The target is a DUF3892 domain-containing protein from Pseudomonadota.

Target sequence: MAHPDFYVSAVKYNSDSSHIAKLRVHVVDQITGRFKSDTYRDLTRPEVIEMIEGKKTFITIVKKTDGGWGRGANLEITSVKTDYLKTVRDESTKDNLENLPTF

Starting binder: NPLKLVRREKLNIDGKTYTASIYAFKGKKPTLVKVRGPKASKKTAKKIKKAVQKILGKSRLLILTTYDEKGNMNAIFQPPN

Every structure and every verdict on binding here comes from a prediction of the interface, not from a measurement.

Binder Leu3, in the first strand, rests against target Ser18. Does L3F reduce the binder's predicted affinity?

Result: No, it raises it greatly. Phe3 reaches target Ser17 as well as Ser18, so the broad ring probably covers this loop more fully. This variant becomes the parent, the best design so far, on which further changes are made.

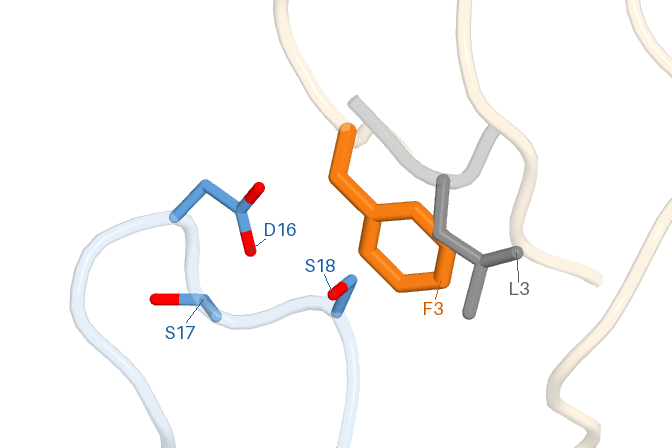
L3F beside target Asp16, Ser17 and Ser18, with the old side chain gray, the new one orange and target residues blue. These views use one predicted model apiece and draw its polar contacts as dashes; only those that persist from model to model count as bonds in the text.

Binder Asn1, at the start of the chain, has no lasting contact with the target. Is the N1S variant predicted to hold on more tightly?

Result: Seemingly not; its grip loosens. Ser1 hydrogen-bonds to the backbone of target Asp16, and binder Gln78 gains contact with target Ile20. These additions do not explain the decline.

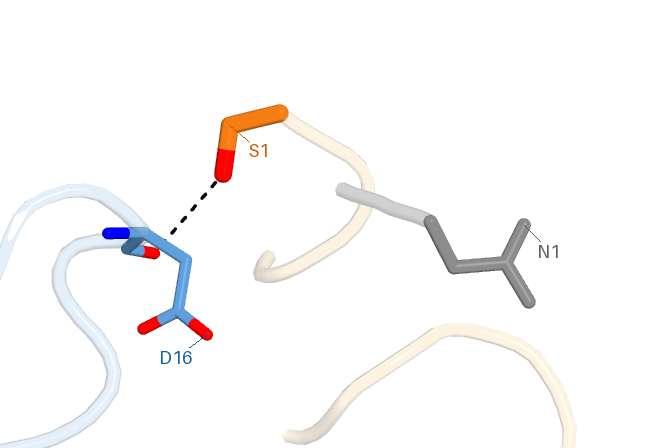
N1S near target Asp16, with the parent laid onto the new pose.

Binder Leu61, in the fourth strand, shares a backbone hydrogen bond with target Thr78. In predicted binding, is L61V an improvement or a regression?

Result: A large regression, with no reliable bound arrangement. Valine has the same backbone groups, so its shorter, beta-branched side chain may be less able to hold the strand in position.

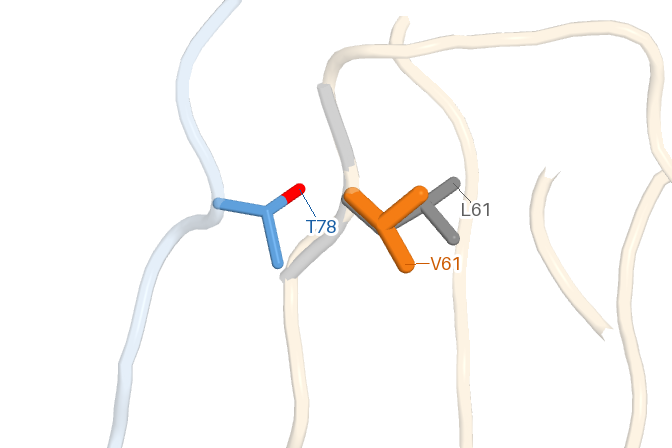
L61V laid onto the parent's pose, beside target Thr78.

Binder Leu64, also in the fourth strand, lies against target Leu75. Is L64I positive, negative or null for predicted affinity?

Result: Null, most likely. Ile64 keeps that contact, suggesting that either of these equally sized hydrophobic side chains fits. The parent retains leucine.

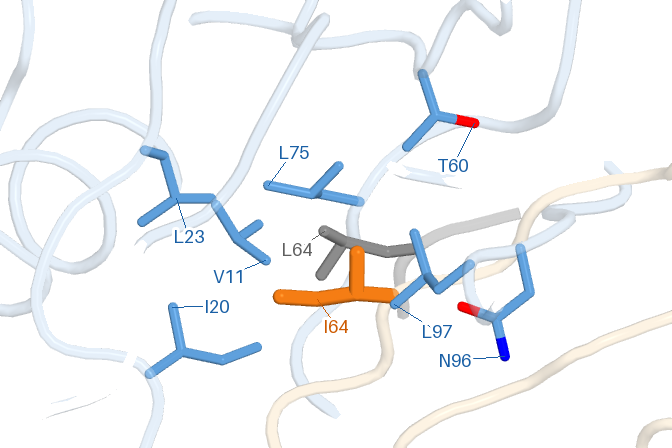
L64I among target Val11, Ile20, Leu23, Thr60, Leu75, Asn96 and Leu97.

L61W puts a large aromatic side chain where binder Leu61 pairs with the backbone of target Thr78. Briefly, what does it do to modelled binding?

Result: It impairs it severely, and the binder cannot be placed with confidence. Since smaller valine also fares badly, the position probably depends on leucine's shape as well as its hydrophobicity.

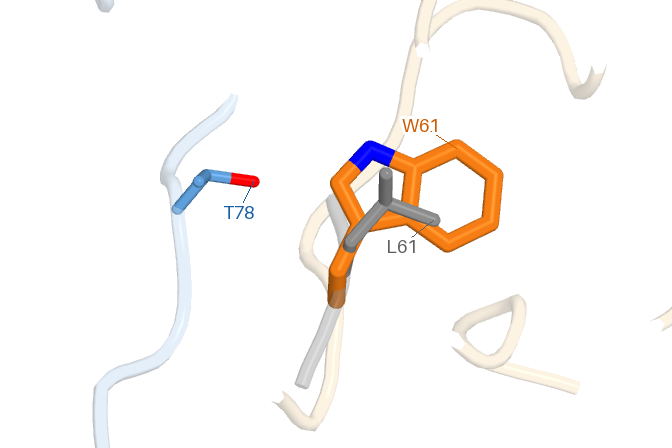
L61W laid onto the parent's pose, beside target Thr78.

Binder Arg60, in a loop, forms a salt bridge with target Glu53 and leans on target Ile77. Does the R60H variant show enhanced predicted affinity?

Result: No, greatly diminished, and no dependable complex emerges. Histidine is shorter and mostly uncharged at neutral pH, so it probably cannot replace arginine's reach and charge.

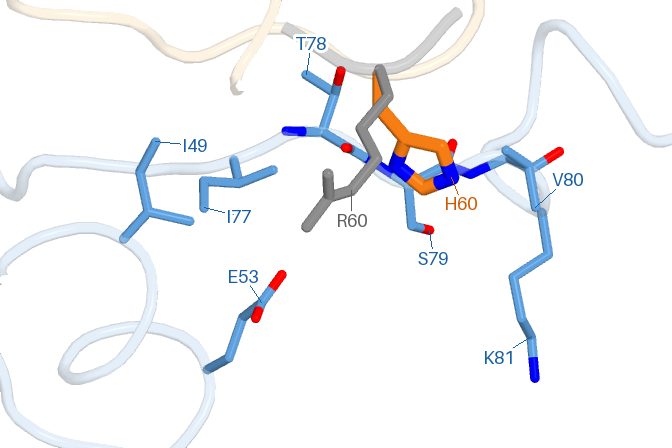
R60H laid onto the parent's pose, with target Ile49, Glu53 and Ile77 through Lys81.

Binder Pro80, in the terminal loop, touches target Ile49 and hydrogen-bonds through its backbone to target Arg45. Does P80I reduce predicted affinity?

Result: No, it raises it. Ile80 loses the hydrogen bond but touches both target Ile49 and Ile77, while binder Gln78 gains contact with target Ile20. Fuller coverage of the hydrophobic surface plausibly outweighs the lost bond. The parent now carries L3F and P80I.

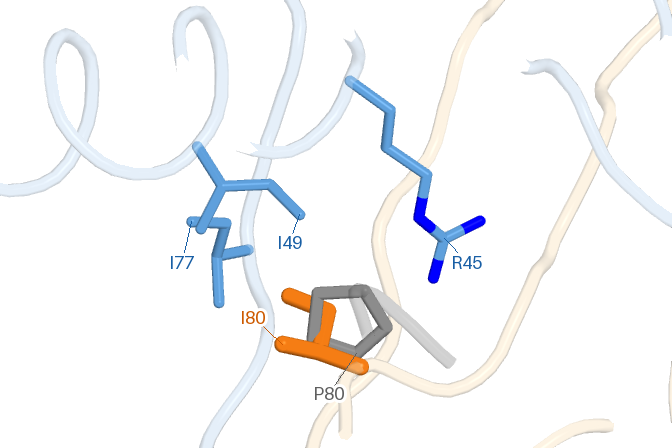
P80I near target Arg45, Ile49 and Ile77, with the previous parent laid onto the new pose.

Binder Leu5, in the first strand, sits against target Thr93 and Lys94. Is the L5F variant expected to hold the target more tightly?

Result: Seemingly not; its grip loosens sharply. Phe5 keeps target Thr93 but loses Lys94, although binder Leu61 gains packing against target Thr78. The rigid ring may fit this surface less well than leucine.

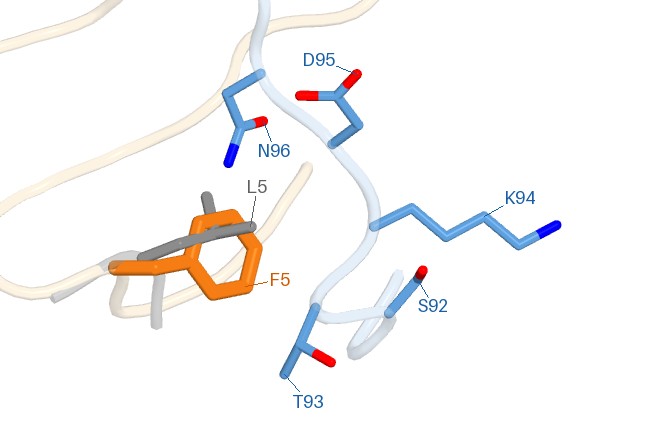
L5F beside target Ser92 through Asn96.

Binder Gln78, in the fifth strand, touches target Ile20 and Arg45, hydrogen-bonding to the arginine and to the isoleucine's backbone. Is Q78E an improvement or a regression in computed binding?

Result: An improvement. Glu78 keeps its interactions with target Ile20, adds contact with His19 and forms a salt bridge with Arg45. The likely benefit is a complementary charge in nearly the same shape. Q78E joins L3F and P80I in the parent.

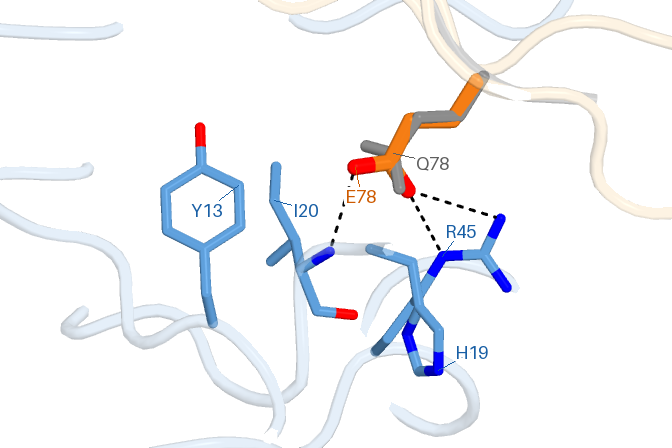
Q78E near target Tyr13, His19, Ile20 and Arg45, with the previous parent laid onto the new pose.

Binder Glu69, in a loop, lies against target Lys64 and Thr65 and hydrogen-bonds to the threonine's backbone and side chain. Does E69F rate as positive, negative or null for predicted affinity?

Result: Strongly negative, most likely. Phe69 finds no stable contact, though binder Tyr67 now meets target Ala73. The ring cannot reproduce glutamate's hydrogen bonds, which probably anchor this loop.

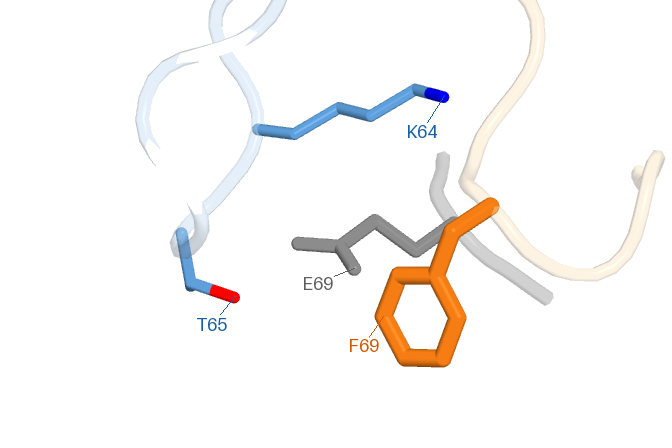
E69F beside target Lys64 and Thr65.

Binder Lys49, in the helix, makes a salt bridge with target Glu76. In brief, how does K49Q affect predicted binding?

Result: No appreciable effect. The binder shifts its position, and Gln49 settles against target Thr78, which may offset the lost salt bridge. The parent keeps lysine.

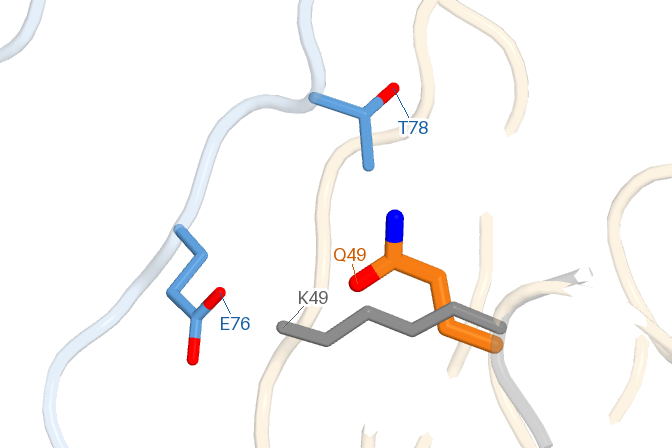
K49Q beside target Glu76 and Thr78.

Binder Ile63, in the fourth strand, pairs with the backbone of target Glu76 and nestles against both Glu76 and Thr78. Does the I63Y variant show enhanced predicted affinity over the parent?

Result: No, much diminished, with no convincing placement on the target. Tyrosine's bulk may crowd the interface and disturb the backbone pairing.

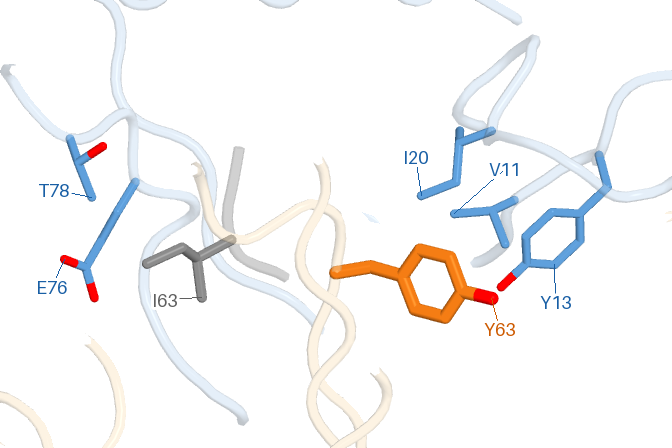
I63Y laid onto the parent's pose, with target Val11, Tyr13, Ile20, Glu76 and Thr78.

The backbone of binder Leu61 hydrogen-bonds to both the backbone and the side chain of target Thr78. Does L61F reduce the binder's computed affinity?

Result: Yes, it reduces it. Phe61 keeps only the backbone pairing. Elsewhere, binder Leu11 meets target Thr87, and binder Gln53 and Ser59 gain hydrogen bonds to the backbones of target Thr82 and Val80, respectively. Phenylalanine costs less than valine or tryptophan, but leucine still appears to seat this strand best.

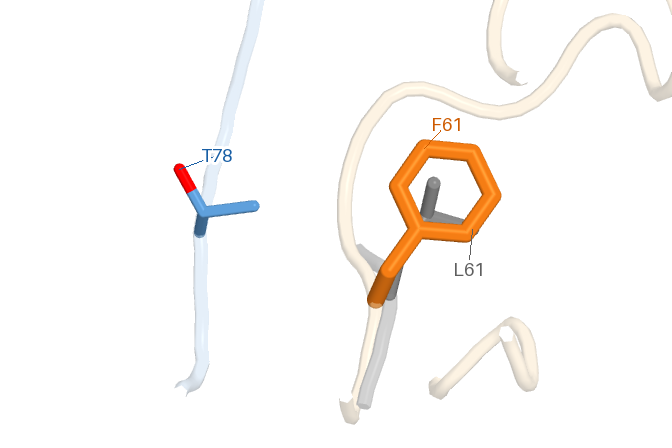
L61F beside target Thr78, with the parent laid onto the new pose.

I63F places a ring with no hydroxyl where binder Ile63 contacts target Glu76 and Thr78. Is this variant predicted to hold on more tightly?

Result: Seemingly not; its grip loosens greatly, and its placement is uncertain. Both aromatic changes fare badly, which points to ring size or shape rather than tyrosine's hydroxyl.

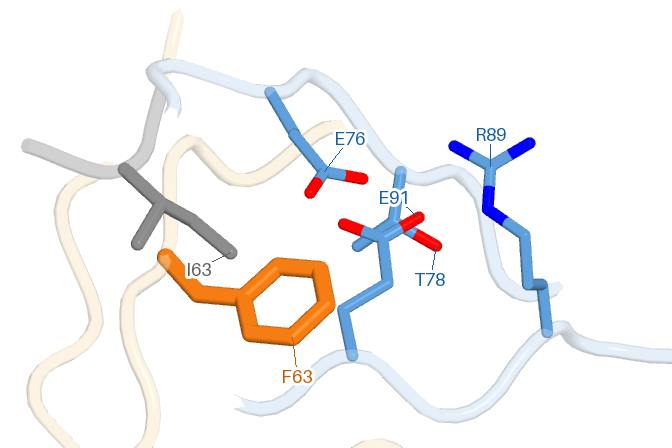
I63F with target Glu76, Thr78, Arg89 and Glu91.

K49N puts a short amide in place of binder Lys49, the salt-bridge partner of target Glu76. Is it an improvement or a regression in predicted binding?

Result: A regression. Asn49 only grazes target Glu76 and Thr78, and binder Arg60 loses contact with target Ile77. Because neutral glutamine is tolerated, insufficient reach is a likelier cause than lost charge alone.

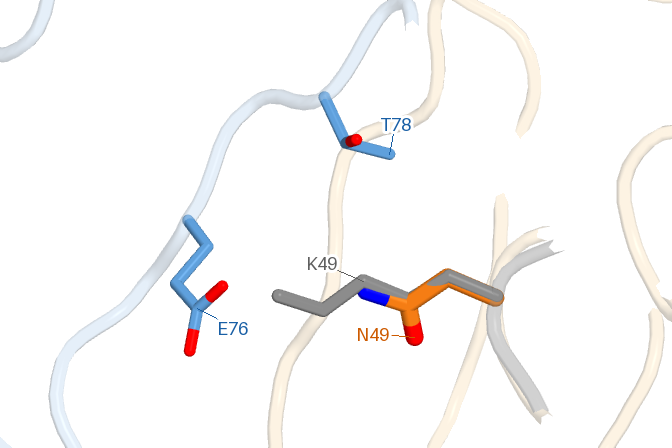
K49N near target Glu76 and Thr78, with the parent laid onto the new pose.

Binder Leu62, in the fourth strand, lightly brushes target Arg45, Ile52, Glu76 and Ile77. Is L62K positive, negative or null for modelled affinity?

Result: Strongly negative, most likely, and no trustworthy complex emerges. A positive charge may be costly beside the target's isoleucines and Arg45, even where leucine makes little direct contact.

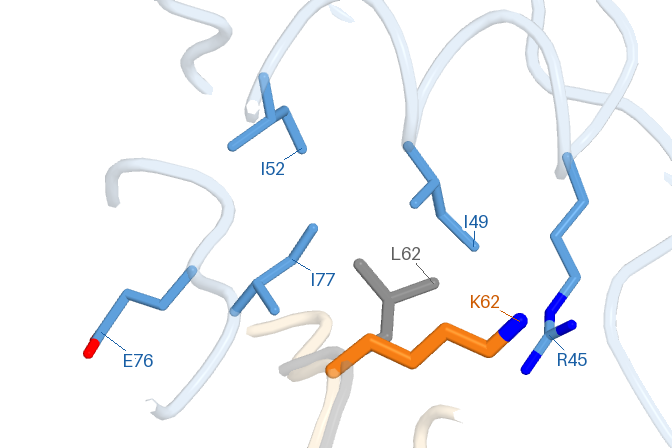
L62K laid onto the parent's pose, with target Arg45, Ile49, Ile52, Glu76 and Ile77.

Binder Glu69 touches target Lys64 and Thr65 and hydrogen-bonds to the latter. Briefly, what does E69L do to predicted binding?

Result: It impairs it greatly. Leu69 retains only the contact with target Lys64, and binder Arg60 slips off target Ile77. As with phenylalanine, the probable cost is the loss of hydrogen bonds to target Thr65.

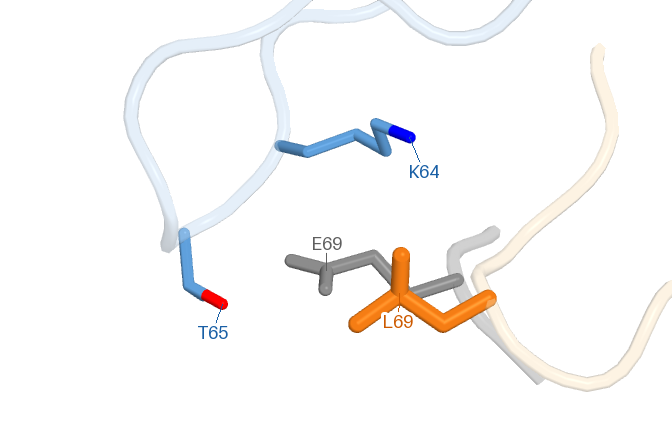
E69L beside target Lys64 and Thr65.

Binder Ser59, in the loop before the fourth strand, makes only faint contact with target Thr78 and Val80. Does the S59K variant show enhanced predicted affinity?

Result: No, diminished. The backbone of Lys59 hydrogen-bonds to target Thr78, the binder shifts, and its Tyr67 meets target Ala73. These contacts offer no clear reason for the loss.

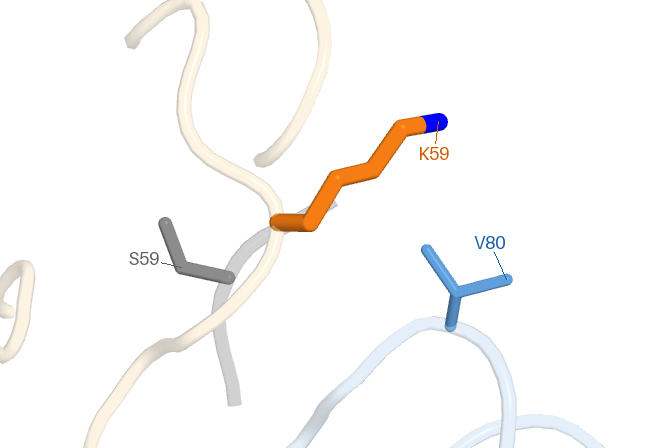
S59K beside target Val80.

The best design overall carries L3F, Q78E and P80I. It has a confidently modelled interface and is predicted to bind far better than the starting binder.

Final binder: NPFKLVRREKLNIDGKTYTASIYAFKGKKPTLVKVRGPKASKKTAKKIKKAVQKILGKSRLLILTTYDEKGNMNAIFEPIN

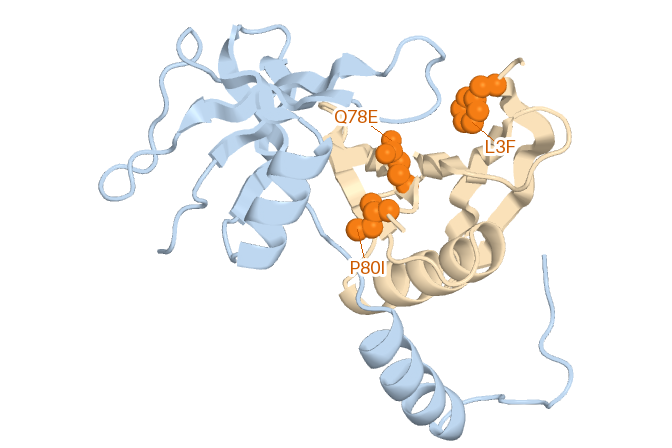
The final complex, with the target pale blue, the binder pale orange and the side chains that differ from the start as orange spheres.

The predictions favor a binder whose fourth strand pairs with the target's backbone, joining binder Leu61, Ile63 and Thr65 to target Thr78, Glu76 and Ala73, respectively. Aliphatic side chains suit the tested positions of this strand: leucine at 61 and 62, isoleucine at 63, and either at 64. Beyond the strand, they favor an aromatic ring at binder position 3 against target Ser17 and Ser18, and a branched hydrophobic residue at 80 against target Ile49 and Ile77.

The preferred polar partners are binder Arg60 for target Glu53, binder Glu78 for target Arg45, and binder Glu69 for target Thr65. Binder position 49 appears to need a long polar side chain, either lysine or glutamine. In the binder, the predictions argue against aromatic rings at 61 and 63, valine at 61, phenylalanine at 5, lysine at 59 or 62, histidine at 60, asparagine at 49, serine at 1 and hydrophobic replacements at 69.